# Fitting a nanobody to an archaeal MoaD/ThiS family protein

A surface that mixes charged and hydrophobic side chains poses an awkward chemical problem: a binder has to cover the nonpolar parts without stripping water from charges it cannot pair. The site considered here, on a MoaD/ThiS family protein from a Desulfurococcaceae archaeon, spreads that mixture across helices, strands and loops. Every structure and outcome below is computed, and none comes from an experiment.

Target sequence: MVKVRVTYIGSLADVLGLHTEVIEISSDNAVITVGELIKFLCLTRPSFKTFMGSVPLLHVFIDDKEASASDTLKEGDKVTLMPPLYEGG

Starting nanobody (VHH): QVQLVESGGGLVQAGGSLRLSCAASGRTDIIDAMGWFRQAPGKERDIVAAIFVSSGPTYYADSVKGRFTISRDNAKNTVYLQMNSLKPEDTAVYYCNALIPGSGKFQFENSWGQGTQVTVSS

In silico complex, binder last:
Amino acid sequence: MVKVRVTYIGSLADVLGLHTEVIEISSDNAVITVGELIKFLCLTRPSFKTFMGSVPLLHVFIDDKEASASDTLKEGDKVTLMPPLYEGG
Amino acid sequence: QVQLVESGGGLVQAGGSLRLSCAASGRTDIIDAMGWFRQAPGKERDIVAAIFVSSGPTYYADSVKGRFTISRDNAKNTVYLQMNSLKPEDTAVYYCNALIPGSGKFQFENSWGQGTQVTVSS
């Protein structure tokens, strides 16, 4: 069992209707990666999947350090998901 | 490019059990995850359970934890949902879903089955 706290930034929080939640994934000996967490959210949160189709990328942070899809998550990690902010130019 | 066919739905009394099956065909090699959703009349389609195809992690909605079990037979590209201790509020159309890669990084598409009715009488 891997429990991680996910925090949603900006318009992503608005679309989902919540700013943070604890995600539980049953994994006895397997390591869950950032990429797998994102796939899980796309499958289980329809608004998240729809939002991800509308943006070119997503910034992911583990405990305030930016992470890549291959980075691993462990029990109790705090993950922040930040969509790109569009500014003119 | 991925087709999903559900089976195993039906009418059962409260406290009973049913096992749903979802057989995948087509480009099954690109399936990242599979799951079960349900939609009761007048309600939105909600996640029930999900499983990652390669690594095996699973997820359950709070309302079904301890009662439902998702499993996969990789050789047959088939996902099962064992539903125990069924309650009238479990009555819904159950849909199989497969998550496949989309066109961009962290973008995905869903493939849906046609659904199978589960009715739990009191």

Numbering runs sequentially along each chain and follows no antibody scheme. Substitutions are always in the nanobody, and target residues are labelled as such. Each variant is built on and compared with the best design so far, called the template. The first template is the starting nanobody, which has no reliably modelled position on the target.

## Variant 1: F52I, T58P, L99F

With F52I and T58P in CDR2 and L99F in CDR3, predicted binding is essentially unchanged. I52 rests against target F40 and L43, F99 meets target K39, C42 and L43, and P58 finds no lasting partner. These plausible hydrophobic contacts bring no net gain, so the starting design remains the template.

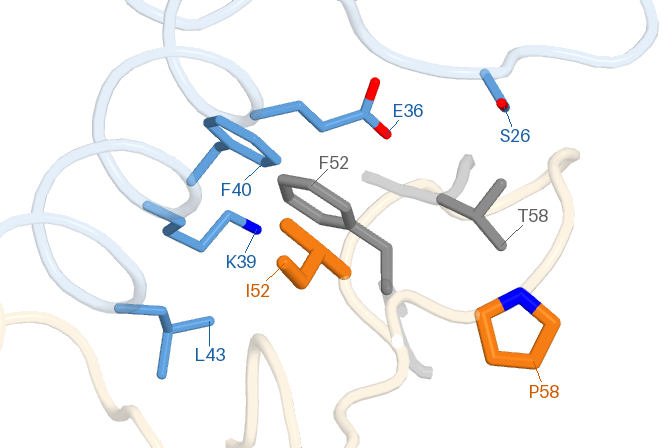
F52I and T58P, with old side chains in gray, new ones in orange, and target S26, E36, K39, F40 and L43 in blue. Throughout, dashed lines are the polar contacts of just the one model drawn; the text counts only contacts that most of the models share.

## Variant 2: F108Y

F108Y, in CDR3, is predicted to boost binding. The nanobody now takes a defined position, with Y108 against K39 and C42 on a target helix. Tyrosine keeps the ring and adds a hydroxyl, which may suit the polar surroundings of a lysine, although no specific hydrogen bond accounts for the gain. F108Y is carried forward.

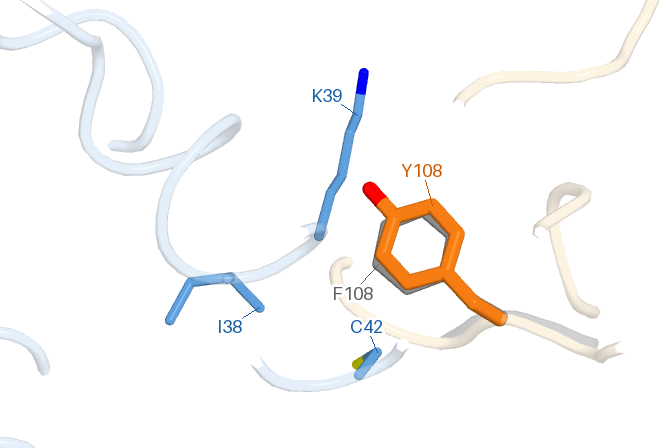
F108Y beside target I38, K39 and C42.

## Variant 3: G35Y

Predicted affinity decreases sharply with G35Y in CDR1. The nanobody's G35 has no persistent target contact, yet tyrosine here leaves the complex unresolved. A likely explanation is that the large ring crowds neighbouring residues where glycine needs almost no room.

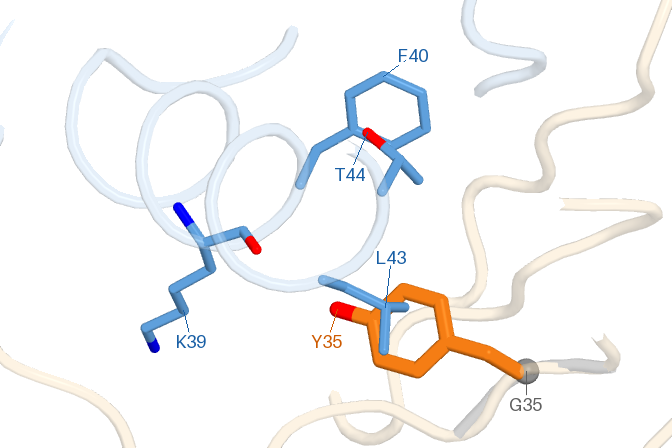
G35Y laid onto the template's pose, near target K39, F40, L43 and T44.

## Variant 4: Y59P, Y108R, N110E

The combination of Y59P, Y108R and N110E is strongly disfavored by the calculation. In the template, Y59 lies against target F40, Y108 against target K39 and C42, and N110 against target K49. The variant cannot be placed reliably. Losing the aromatic rings could be responsible, as could bringing arginine near a target lysine.

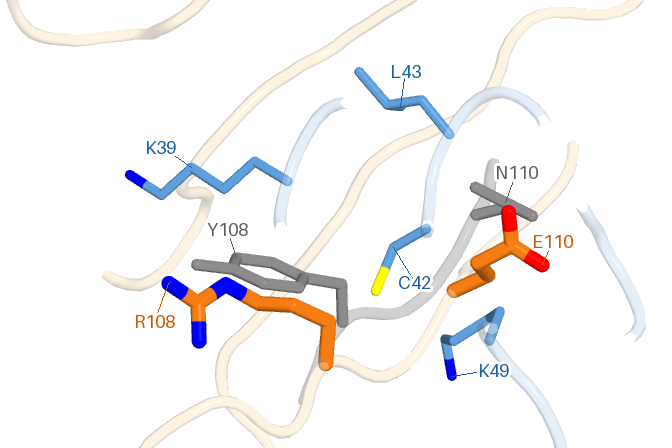
Y108R and N110E with target K39, C42, L43 and K49.

## Variant 5: F52Y, F106E, E109D

Together, F52Y, F106E and E109D reduce predicted binding. Beforehand, F52 contacts target E36, K39 and F40, F106 contacts target I38 and A69, and E109 has no steady partner. Afterwards there is no dependable binding mode. Glutamate seems a poor match for the nonpolar neighbours of position 106, but its effect is not isolated.

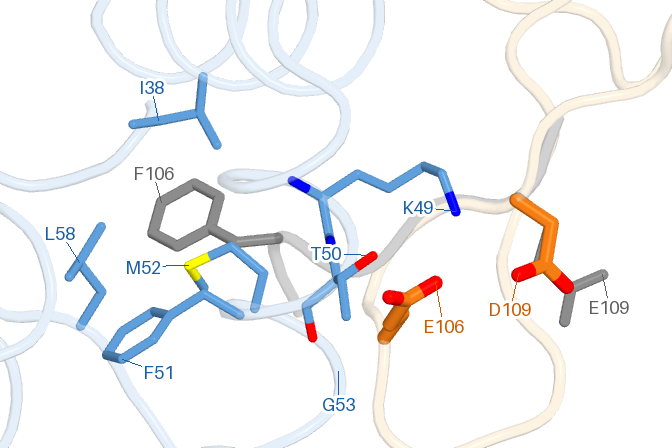
F106E and E109D overlaid on the template's pose, with target residues including I38, K49 and M52.

## Variant 6: P57N, F106G, Q107D

P57N, F106G and Q107D leave predicted affinity about level. N57 keeps proline's contact with target S27 and adds hydrogen bonds to target S27, E36 and the V31 backbone. Meanwhile, G106 gives up target I38 and A69, and D107 loses glutamine's hydrogen bonds to the backbone of target M52 and V55. Both new residues only graze the target around M52, though the Y108 backbone gains a hydrogen bond to target K49. Gains and losses may cancel, and the template stays.

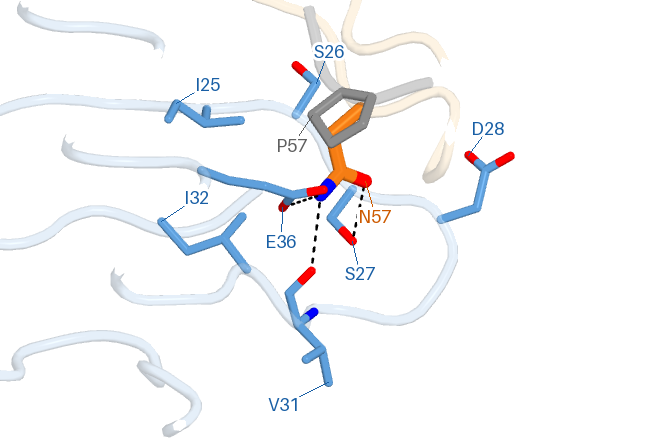
P57N among target residues including S27, V31, I32 and E36.

## Variant 7: F52Y, Y59N, L99I

The variant carrying F52Y, Y59N and L99I is predicted to bind far worse, and its position becomes uncertain. The template's F52 and Y59 both touch target F40, while L99 fits against target K39, C42 and L43. Asparagine removes a ring and isoleucine branches closer to the backbone, so either could loosen the fit to this helix.

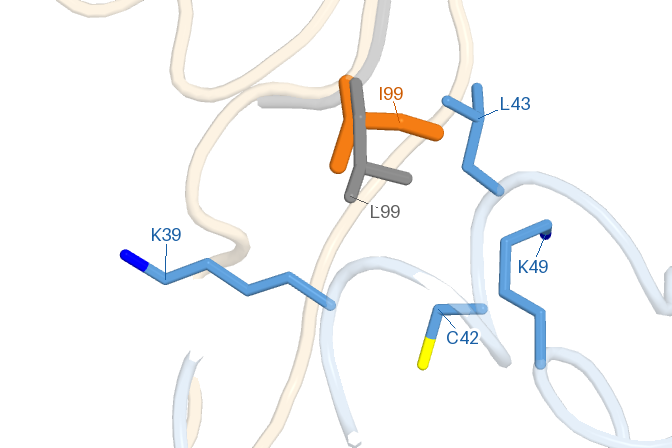
L99I superimposed on the template's pose, with target K39, C42, L43 and K49.

## Variant 8: T58S, Q107F, E109S

Predicted binding is greatly reduced by T58S, Q107F and E109S, with no convincing complex remaining. T58 bonds to target S26 backbone to backbone, which serine could in principle preserve. Phenylalanine cannot replace the hydrogen bonds from Q107 to target M52 and V55. Variant 6 loses those without a net penalty, however, so the ring's bulk or the other substitutions may matter too.

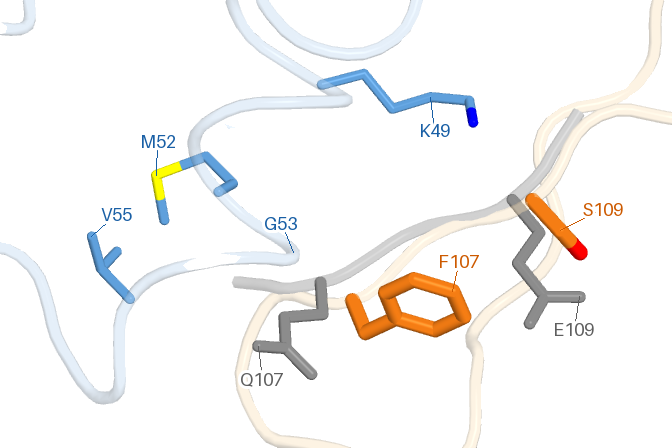
Q107F and E109S near target K49, M52, G53 and V55.

## Variant 9: S55E, T58S, Y59R

The CDR2 substitutions S55E, T58S and Y59R are predicted to diminish binding severely. The template's S55 hydrogen-bonds to target E36, so glutamate would probably bring like charges together. Arginine also replaces the ring that lies against target F40. Both explanations are inferences, since the variant has no trustworthy bound structure.

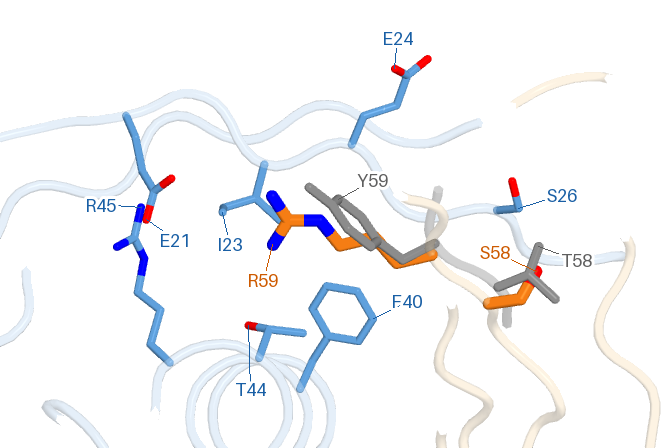
Y59R and T58S with target residues including E24, S26, F40 and R45.

## Variant 10: M34L, A50P, F106L

The calculation heavily disfavors M34L, A50P and F106L, and settles on no clear orientation. In the template, M34 makes no regular target contact, A50 touches target L43, and F106 reaches target I38 and A69. Proline may distort the strand at the base of CDR2, though either leucine could also contribute.

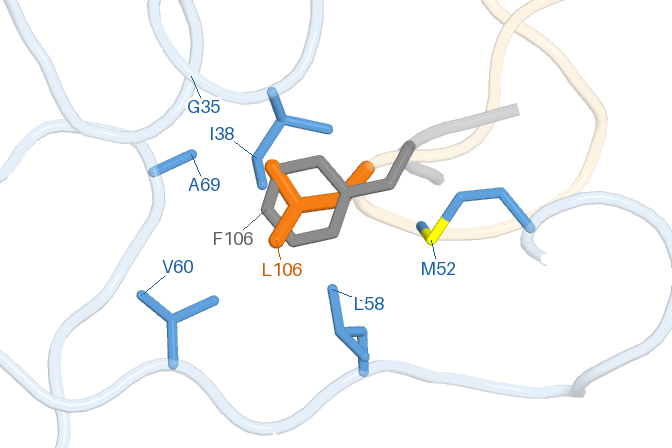
F106L with target residues including I38, M52, V60 and A69.

## Variant 11: P57H

On its own, P57H leaves predicted binding about the same. Histidine retains the contact with target S27, reaches target I32, and hydrogen-bonds to target S27 and E36. The new bonds may only repay the cost of taking polar groups out of water. The template is kept.

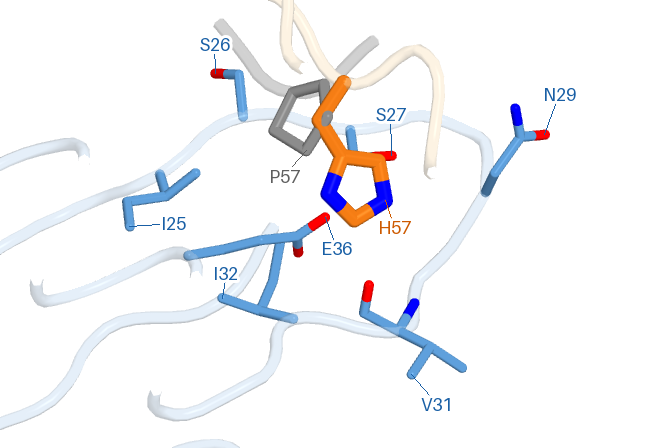
P57H with target residues including S27, I32 and E36.

## Variant 12: D32A, Y59N, Y108W

A large decrease in predicted affinity follows D32A, Y59N and Y108W, and the interface is no longer well defined. Alanine cannot make the salt bridge from D32 to target K39, asparagine offers target F40 less surface than tyrosine does, and tryptophan may be too large beside target K39 and C42. Their separate costs are unknown.

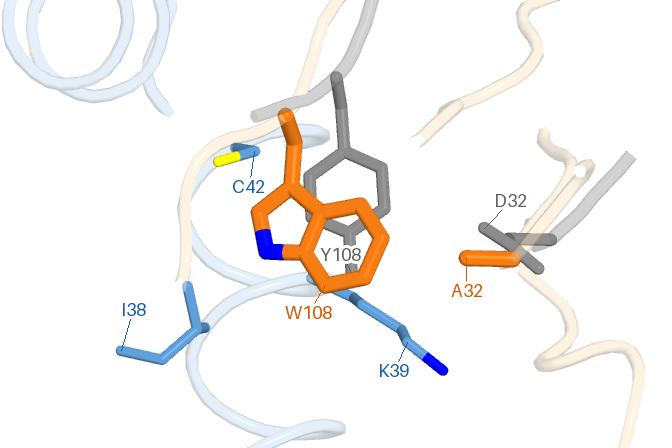
Y108W and D32A around target I38, K39 and C42.

## Variant 13: D32N, T58N, L99P

With D32N, T58N and L99P, the nanobody is predicted to bind much worse and lacks a reliable placement. Asparagine at 32 removes the charge that pairs with target K39. Proline at 99 takes away the leucine lying along target K39, C42 and L43, and may also bend CDR3.

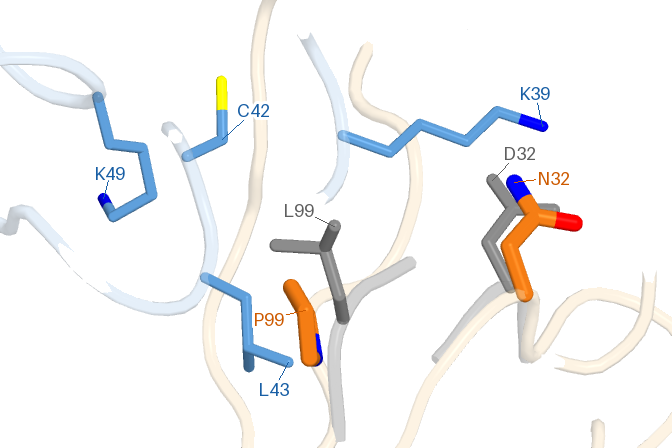
L99P and D32N laid onto the template's pose, beside target K39, C42, L43 and K49.

## Variant 14: Y59W

Y59W makes no appreciable difference to predicted binding. Tryptophan sits against target F40 just as tyrosine does, suggesting that either aromatic face serves and the larger ring adds little. The template keeps Y59.

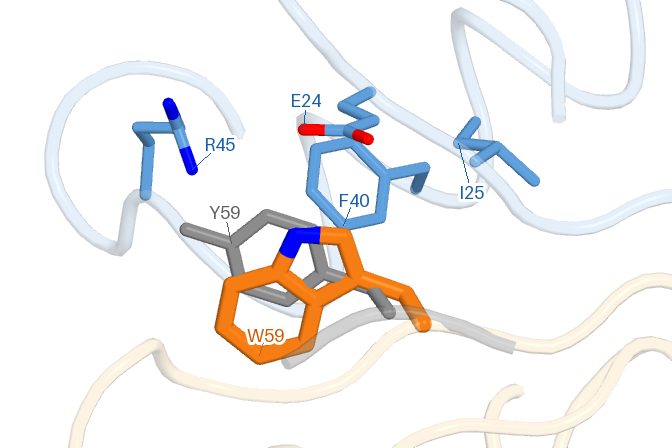
Y59W with target E24, I25, F40 and R45.

## Variant 15: F52N, T58Q, L99I

Predicted affinity falls steeply with F52N, T58Q and L99I, and no credible complex emerges. Asparagine would cover less of target E36, K39 and F40 than F52 does. L99I also appears in variant 7, which casts suspicion on its fit to the helix, but it is never tested alone.

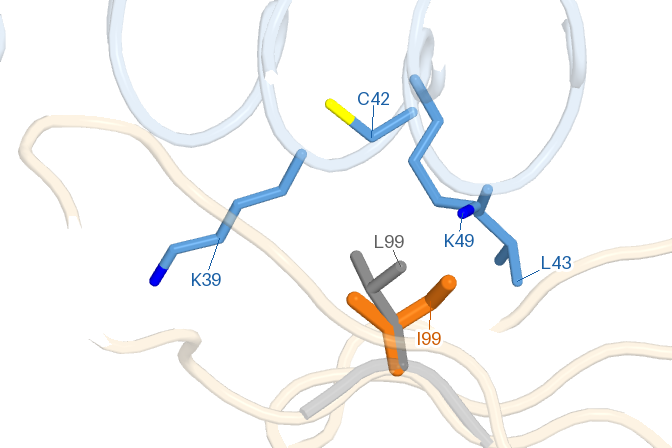
L99I overlaid on the template's pose, next to target K39, C42, L43 and K49.

## Variant 16: D32E, A33L, K105E

Predicted binding is greatly improved by D32E, A33L and K105E. In CDR1, E32 preserves the salt bridge and packing with target K39. Where A33 only brushes target L43, L33 packs against both target K39 and L43. E105, like the lysine before it, just skims target A69, and F52 loses its contact with target F40.

Leucine plausibly fills space along the nonpolar stem of target K39 while glutamate pairs with its charged tip, although no substitution can be credited individually. All three enter the template.

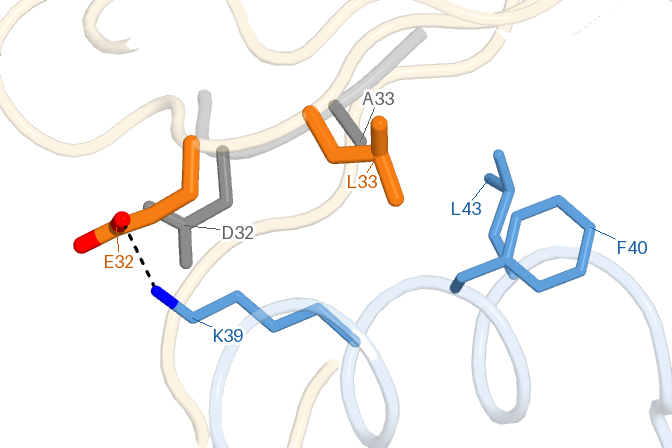
D32E and A33L with target K39, F40 and L43.

## Variant 17: A50F, Y59M, Q107S

A50F, Y59M and Q107S are predicted to diminish binding substantially. F50 makes fuller contact with target L43 than alanine does, and M59 touches target I25 as well as F40. However, S107 loses the hydrogen bonds to the backbone of target M52 and V55. Elsewhere, I47 parts from target T44, N97 from target L43, and L99 from target C42. The bulky F50 may be wedging the helix away. The template is retained.

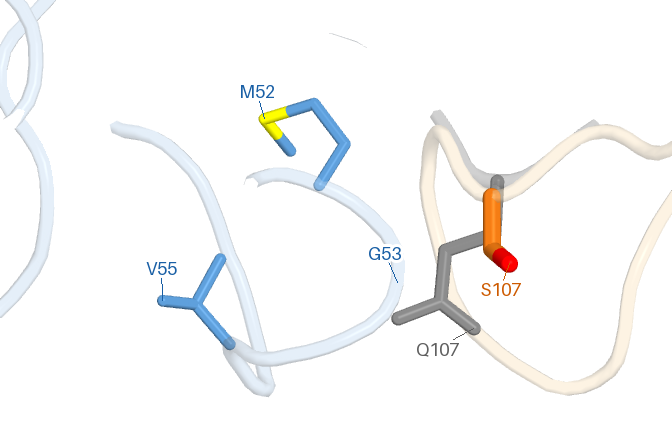
Q107S beside target M52, G53 and V55.

## Variant 18: P57H, G104R, N110S

Predicted affinity increases with P57H, G104R and N110S. H57 keeps proline's contacts with target S27 and I32 and adds hydrogen bonds to target S27 and E36. R104 reaches target P56, where glycine has no steady partner, while S110 retains only a glancing contact with target K49. F52 also picks up target I25. Since P57H alone is neutral on the earlier template, the gain probably involves its companions or the changed background. All three are carried forward.

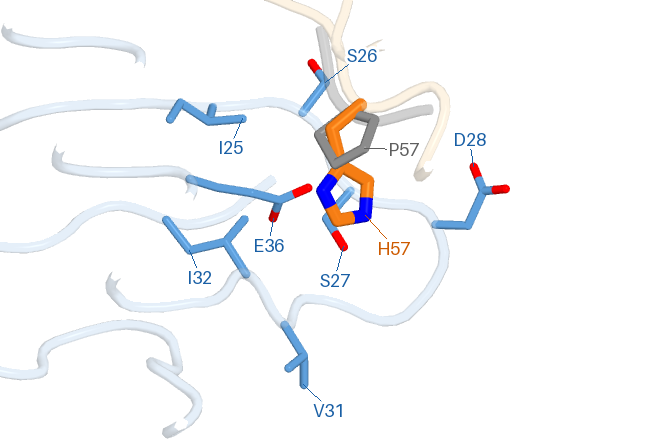
P57H amid target residues including I25, S27, I32 and E36.

## Variant 19: F52H

Predicted binding is effectively unchanged by F52H. Histidine keeps the contact with target E36 but loses target I25 and K39. CDR2 also rearranges: H57 trades target S27 for A30, the T58 backbone bond moves from target S26 to S27, and the Y60 backbone bonds to target S27. This shift may compensate for the lost packing. The template keeps F52.

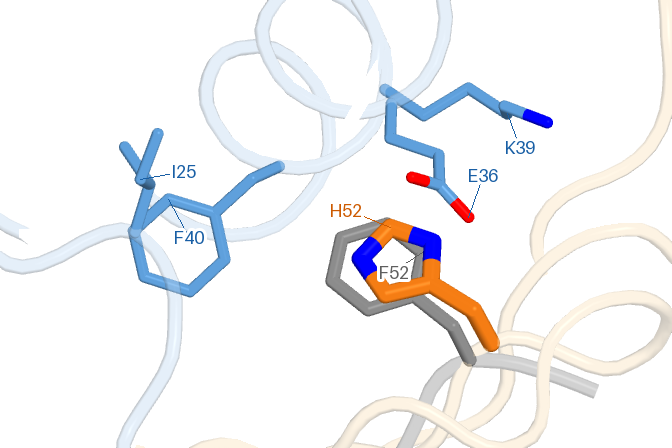
F52H with target I25, E36, K39 and F40.

## The resulting design

The best design is variant 18, which carries D32E, A33L, P57H, G104R, K105E, F108Y and N110S. It is predicted to bind far better than the starting nanobody, with a confidently modelled interface.

Final sequence: QVQLVESGGGLVQAGGSLRLSCAASGRTDIIELMGWFRQAPGKERDIVAAIFVSSGHTYYADSVKGRFTISRDNAKNTVYLQMNSLKPEDTAVYYCNALIPGSREFQYESSWGQGTQVTVSS

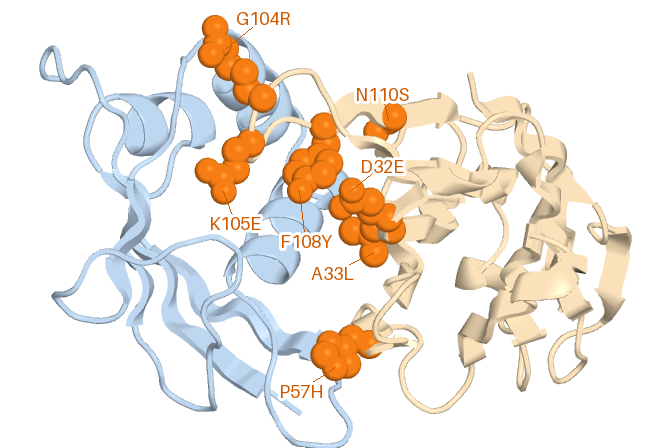
The whole final complex, with the target in pale blue, the nanobody in pale orange, and side chains that differ from the start as orange spheres.

## What this target wants from a binder

The predictions favor a close fit around the target helix bearing K39, C42 and L43. That means an acidic side chain at nanobody position 32, leucines at 33 and 99, and tyrosine at 108, the only substitution that improves predicted binding in isolation. Nanobody F37 and N97 add cover for target L43, and either tyrosine or tryptophan at 59 suits target F40.

Around this core, the favored design uses polar partners: S55 and H57 for target E36, the T58 backbone for target S26, and framework K65 for target E24. In CDR3, R104 meets target P56, F106 covers target V34, I38, V60 and A69, and Q107 bonds to the target backbone. There is some latitude, since histidine serves at 52, and F106G with Q107D is tolerated alongside P57N.

The calculations disfavor tyrosine at nanobody position 35. Less certainly, because these changes come in combinations, they argue against bulk at 50, proline at 50 or 99, a neutral residue at 32, a nonaromatic residue at 59, and charges placed beside like charges on the target.